# Substitutions in a minibinder against a YceI-like protein

The target is a lipid/polyisoprenoid-binding YceI-like domain-containing protein from Bacteroidota.

Target sequence: MMKYLLSLALVIVVFTHTATAQKVYGTRNGKISFIAPNDEDVKAINNEVTSRLSDNGTLSFSLLIKGFKFGYAEMQDHFNNEYLMSNQFPRADFKGTVTNMKEVVLSKNGSYKAVVKGDLTLHGVTKNITVNGTITVKDGKLSAIAKFPIVMKDFKIDASSVTEKVMAEINCIYQ

Starting binder sequence: DEATELRYRKAQGPVFLVMLRMARRGEADGEEFDRRLKAALSPEDYEVVKARFIAEYGGEPDEAFEAYLESRQ

Predicted complex (target, then binder):
């Protein structure tokens, strides 16, 4: 009788001790767009972005380069075939953290500044980047917005005849 | 050769953008196209593009460029 009661108490303690609540917010239809700052015709949108954000601040993005849609089919073909080489480098990936995630109060509606740091892999090149964004909490739902430059040369993308950089914009609504 | 073909294909982005901007204005001026290409391309890329346009459309560079612009109208 006594040894079974001690064993039951131990099992209860083990279960309660291992339970760490960690919530992961996700989407498979996040939006990333870009525009060349000096040429409004050089712009594209990808609406099939996978992103995950955990409540501890772990953040990822993943997309196919061929998912970027341009207003001109000829520009889209050059983007994939001559600039990004999307058959050889089919994906862009980001892995990092929201470094100030403790300042984001997930139980309270509001807009919170987010400082994101991590590794962007694009065109087979990995660079550590830091980006400022906004996380919005509304009725238990999260969304994220950020705007930042991507310098083509930093990723060994030879596009200087078109643009030296693009301004990227992220807009994700998580589930 | 393969290197020249790759150079030509990579230059097609700027070529398309110059053509697009001129076509919006209804412009088919081969001398203006030539001037804009020289500004948009490296000298090496420009020479490859020019040679291919002359081969395809014939004539002097400005005449070949004008024929191209008119074909895109």

All structures and binding outcomes here are computational predictions, and none comes from an assay.

## The middle of the binder's first helix

The first variant, G13L/E27I, is expected to enhance affinity over the starting design. Binder Gly13, in helix 1, only grazes target His78, Tyr83 and Val162, whereas leucine packs against those residues and target Met75. Binder position 27 lies in a loop and has no lasting target contact before or after.

Elsewhere, binder Lys10 gains a hydrogen bond to the backbone of target Asp158, binder Pro14 leaves target Val162, and binder Arg72 loses its salt bridge to target Glu74. Filling a hydrophobic gap is a plausible source of the gain, although neither substitution is tested alone. Both are kept, and this becomes the template, the best design so far, on which the next variant is built.

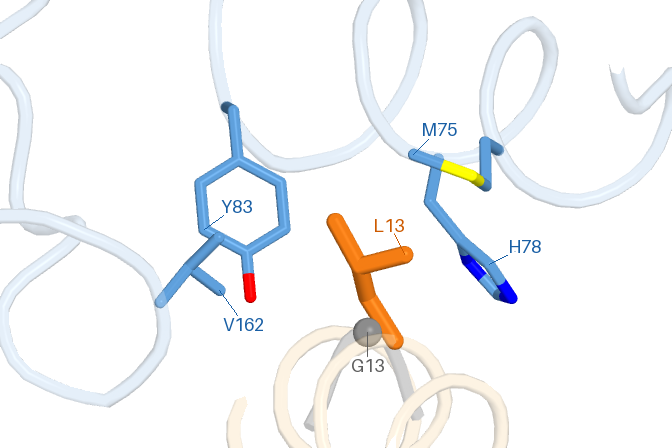
G13L, with the old side chain in gray, the new one in orange, and target Met75, His78, Tyr83 and Val162 in blue. These views use one predicted model apiece and draw its polar contacts as dashes; only those that persist from model to model count as bonds in the text.

With K10F/L17H, predicted affinity is much lower, and the template stays. Binder Lys10 rests against target Glu82, Tyr83 and Asp158 and forms a salt bridge with the aspartate, while binder Leu17 contacts target Val42 and Met75. The variant cannot be placed reliably on the target, so its contacts are unknown. Removing a positive charge beside acidic residues could hurt, as could putting a polar ring on a hydrophobic patch.

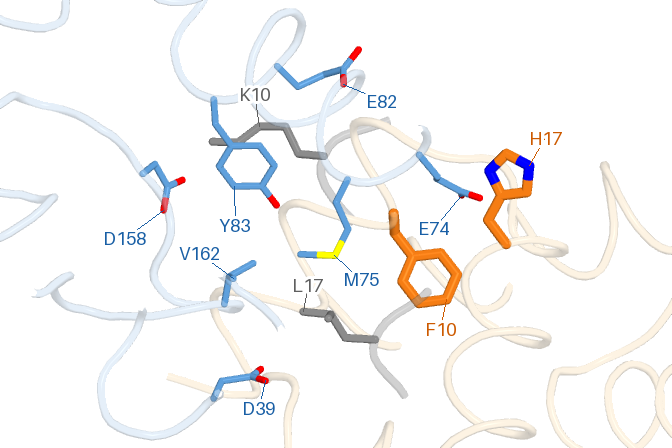
K10F/L17H laid onto the template's pose, with target residues including Met75, Glu82, Tyr83 and Asp158.

F16L is expected to reduce affinity and is dropped. The ring of binder Phe16 lies against target Tyr72, Glu74 and Met75, but leucine keeps only the contact with Glu74. Since both side chains are hydrophobic, the reach and flat face of the ring probably matter here.

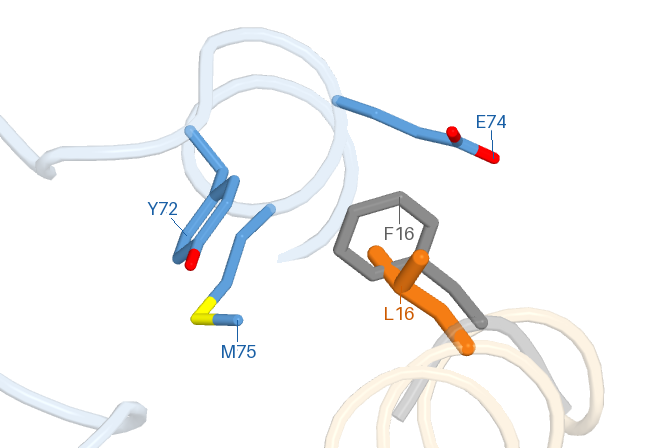
F16L beside target Tyr72, Glu74 and Met75.

One helical turn along, L20K lowers predicted affinity and is not kept. Binder Leu20 touches target Asp41 and Tyr72, while lysine retains only Tyr72. A lysine might seem a natural partner for the aspartate, yet no salt bridge appears in the model. A branched, nonpolar side chain seems to fill this spot better than a flexible, charged one.

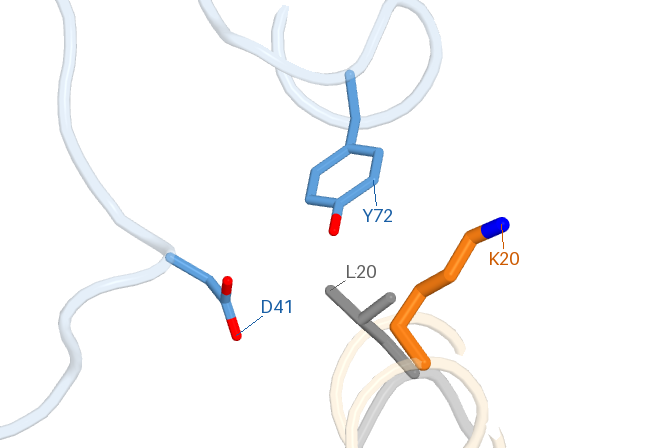
L20K beside target Asp41 and Tyr72.

## Around target His78 and Glu82

L6I/L13F is expected to reduce affinity sharply, so the template is unchanged. Binder Leu6 brushes target Glu82, and isoleucine makes no persistent contact. Binder Phe13 meets the same target residues as leucine did: Met75, His78, Tyr83 and Val162. However, binder Lys10 loses its hydrogen bond to the backbone of target Asp158, and binder Leu20 comes away from target Asp41. The larger ring may shift how the helix sits, but its effect cannot be separated from that of Ile6.

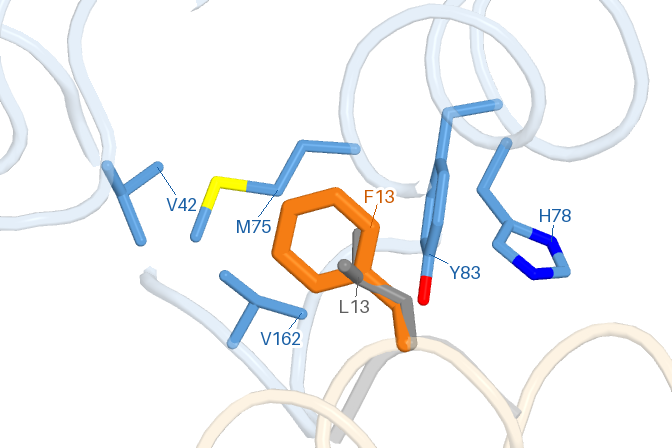
L13F among target Val42, Met75, His78, Tyr83 and Val162.

For R9H/A40L, predicted affinity is far lower, and neither substitution is retained. In the template, binder Arg9 lies along target Glu82 and forms a salt bridge with it, while binder Ala40 in helix 2 just reaches target Ser161. No dependable bound arrangement emerges for the variant. Histidine, shorter and mostly neutral, would probably pair poorly with the glutamate, and leucine may crowd the edge of the interface.

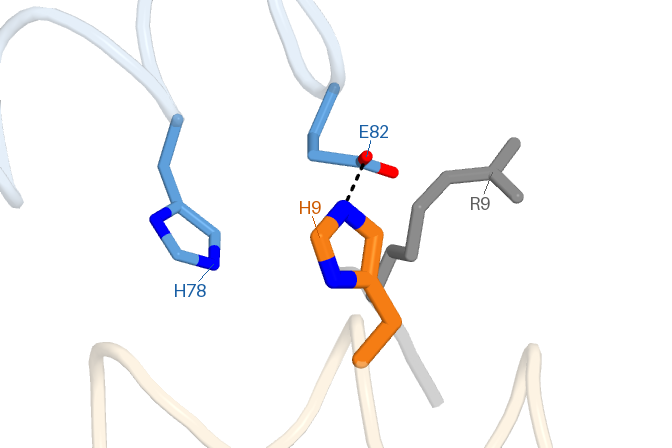
R9H beside target His78 and Glu82.

## Behind the binding face

M19Y/A28L gives higher predicted affinity and becomes the new template. Binder positions 19, in helix 1, and 28, in the following loop, make no sustained contact with the target in either design. The salt bridge from binder Arg72, in helix 4, to target Glu74 returns. An indirect effect on the binder's fold is possible, but contacts at the substituted positions do not explain the gain.

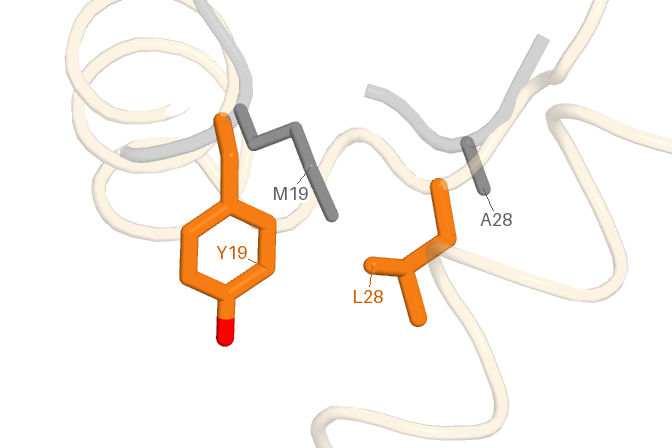
M19Y/A28L, with no target residue close enough to be drawn.

## The acidic rim and the hydrophobic center

K10M/R21N is expected to reduce affinity greatly and is set aside. The template has salt bridges from binder Lys10 to target Asp158 and from binder Arg21 to target Asp39. Methionine keeps much of lysine's length and asparagine is still polar, but neither is charged. Lost electrostatic pairing is a reasonable inference, though the modelled complex is too uncertain to show it.

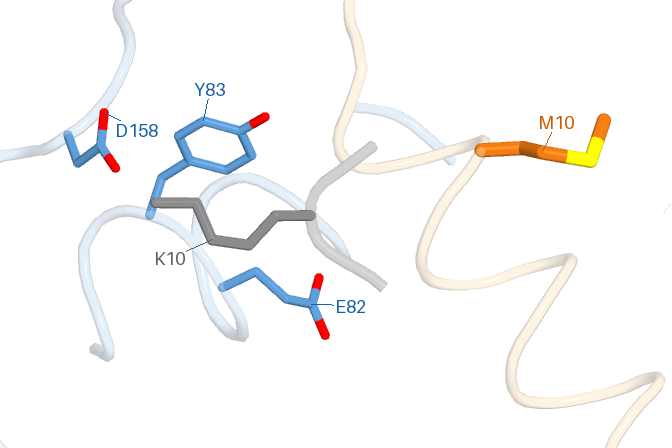
K10M laid onto the template's pose, with target Glu82, Tyr83 and Asp158.

L13Y/L17W leaves predicted affinity far below the template's, so both leucines stay. Binder Leu13 sits among target Met75, His78, Tyr83 and Val162, and binder Leu17 covers target Val42 and Met75. The variant has no trustworthy placement. Two large aromatic side chains on neighboring turns may be more than this surface can accommodate.

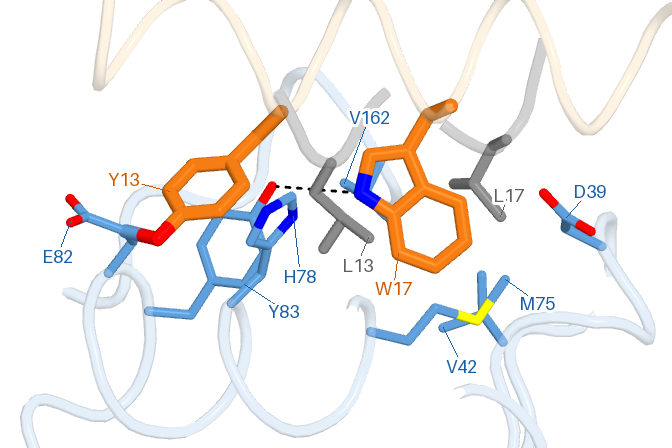
L13Y/L17W with target residues including Val42, Met75, His78, Tyr83 and Val162.

With R24L/D45A, predicted affinity falls steeply, and the variant is discarded. Binder Arg24 forms a salt bridge with target Asp41 in the template, and binder Asp45, in helix 3, lightly touches target Ser161. Leucine cannot replace the charge pair, but the new contacts are unresolved, and losing Asp45 may matter too.

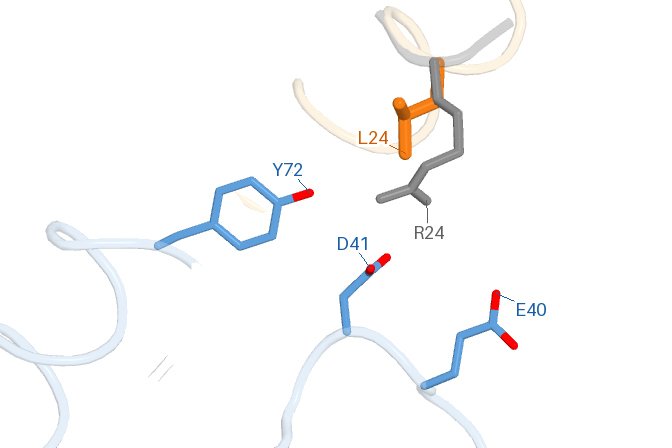
R24L near target Glu40, Asp41 and Tyr72.

L13E/F16L is expected to reduce affinity by a wide margin and is not carried forward. There is no reliable structure to compare with the template, where binder Leu13 and Phe16 share target Met75 and its surroundings. F16L alone was already unfavorable on the earlier template. The larger drop here suggests an added cost from placing a carboxylate in the mostly nonpolar site that Leu13 fills.

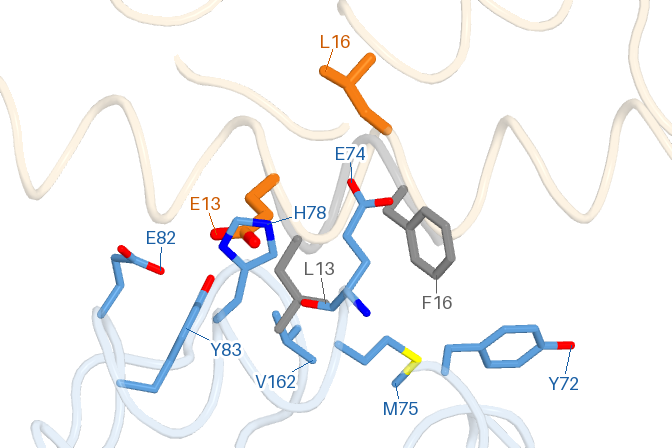
L13E/F16L laid onto the template's pose, with target residues including Tyr72, Met75, His78 and Tyr83.

## The target's Ser161 loop and the binder's third helix

Predicted affinity is lower for T4E/P14Q, and the template holds. Binder position 4 has no stable target contact as either residue. Binder Pro14 rests on target Ser161, and glutamine trades that packing for a hydrogen bond to the serine's backbone. Binder Arg21 also gains a salt bridge to target Asp41.

Against this, binder Lys10 loses its backbone hydrogen bond to target Tyr83, binder Gln12 leaves target His78, and binder Leu13 leaves target Val162. The new polar contacts apparently do not make up for a looser fit at the center.

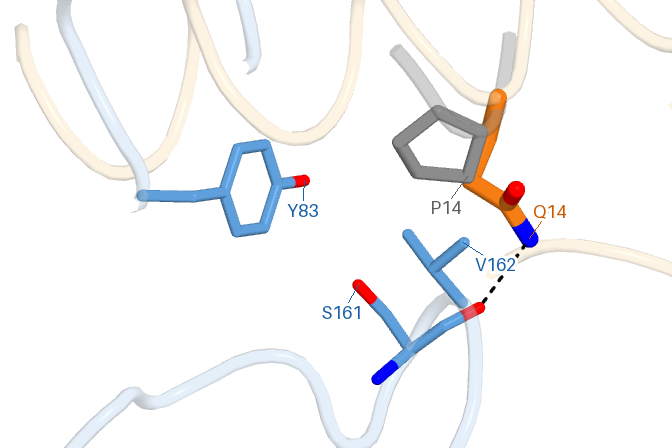
P14Q beside target Tyr83, Ser161 and Val162.

V49T is expected to enhance affinity and joins the template. Binder position 49, in helix 3, has no lasting target contact as valine or threonine. The substitution swaps a methyl group for a hydroxyl with little change in shape, and binder Leu17 now reaches target Val162. A small adjustment in how the helices sit could be responsible, but the link is indirect.

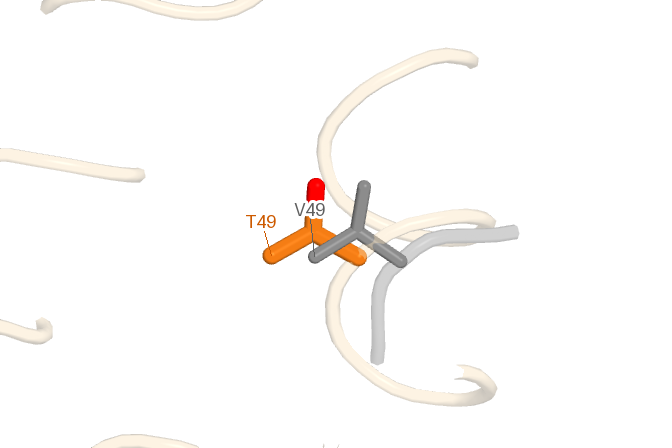
V49T, with no target residue near enough to be shown.

A turn away, D45T makes predicted affinity much lower and is rejected. The glancing contact between binder Asp45 and target Ser161 disappears. Packing is also lost between binder Leu6 and target Glu82, binder Lys10 and target Tyr83, and binder Leu17 and target Val162. The aspartate's own contact seems too slight to explain this, so it may help position the binding helix. That would also fit the result for R24L/D45A.

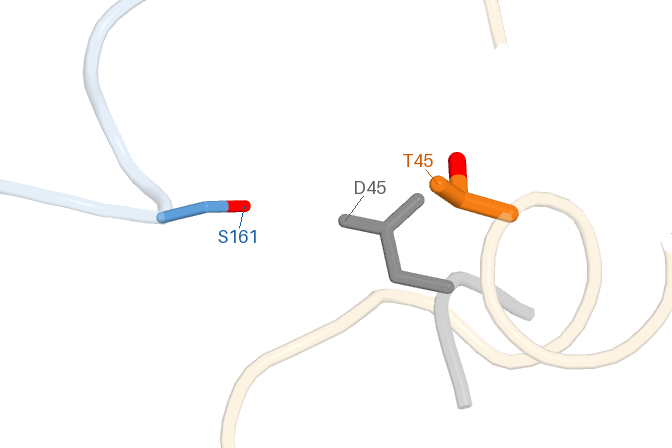
D45T near target Ser161.

## Around target Met75 and Tyr83

F16M is expected to reduce affinity severely, and phenylalanine stays. Its packing against target Tyr72, Glu74 and Met75 cannot be compared with methionine's, because the variant's placement is uncertain. Together with F16L, this suggests that the site favors a broad, rigid ring over an aliphatic chain, whether branched or flexible.

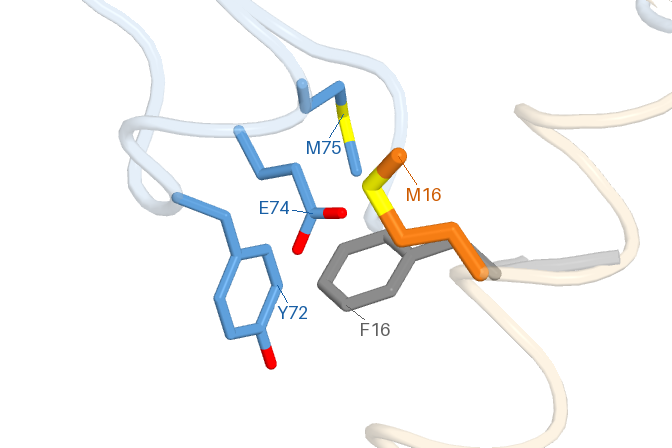
F16M beside target Tyr72, Glu74 and Met75.

For K10R/L13F, predicted affinity is lower than the template's, and neither substitution is adopted. Binder Arg10 keeps the salt bridge to target Asp158 and packs against it, but hydrogen-bonds to the backbone of target Glu82 instead of that of Asp158. Binder Phe13 adds target Val42 to leucine's contacts, and binder Arg21 gains a salt bridge to target Asp41.

Meanwhile, binder Pro14, Leu17 and Leu20 lose their packing with target Ser161, Val162 and Asp41, respectively. As in L6I/L13F, extra bulk may disturb neighboring contacts along the helix, though neither substitution is isolated.

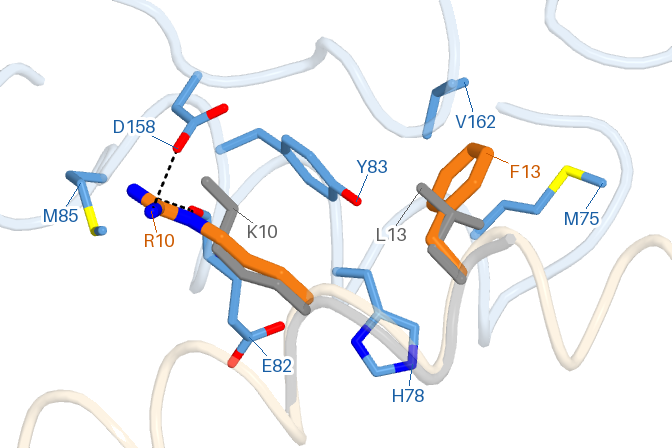
K10R/L13F with target residues including Met75, His78, Glu82, Tyr83 and Asp158.

## The interface as a whole

The best design overall carries G13L/M19Y/E27I/A28L/V49T. Its predicted affinity is much higher than the starting design's, and its interface is modelled with confidence.

Final binder sequence: DEATELRYRKAQLPVFLVYLRMARRGILDGEEFDRRLKAALSPEDYEVTKARFIAEYGGEPDEAFEAYLESRQ

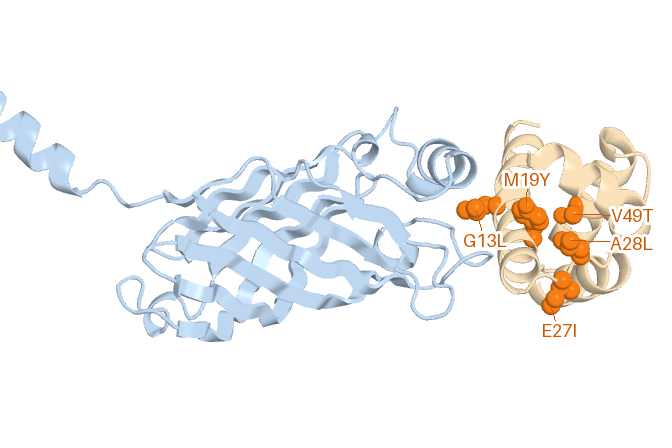
The whole final complex, with the target in pale blue, the binder in pale orange, and side chains that differ from the start as orange spheres.

The predictions favor a helix with a closely fitted hydrophobic center. Binder Leu13 sits among target Met75, His78, Tyr83 and Val162, and binder Phe16 spans target Tyr72, Glu74 and Met75. Binder Leu17 covers target Val42 and Val162, binder Leu20 meets target Asp41 and Tyr72, and binder Pro14 rests on target Ser161. Single substitutions support phenylalanine at 16 and leucine at 20, while the other preferences in this group are inferred from paired changes.

Around that center, the favored design presents positive side chains to the target's acidic residues. Binder Arg9 pairs with target Glu82, binder Lys10 with target Asp158, binder Arg21 with target Asp39, binder Arg24 with target Glu40 and Asp41, and binder Arg72 with target Glu74. Outside the main contact face, the predictions favor Asp45 and Thr49 in the binder, along with Tyr19 and Leu28 as a pair.

The changes to avoid, as far as these predictions go, are removing the binder's rim charges, putting charged or polar side chains into its hydrophobic center, replacing the ring at 16, and enlarging 13 or 17 to aromatics. A new contact at one position is best weighed against what the rest of the helix loses.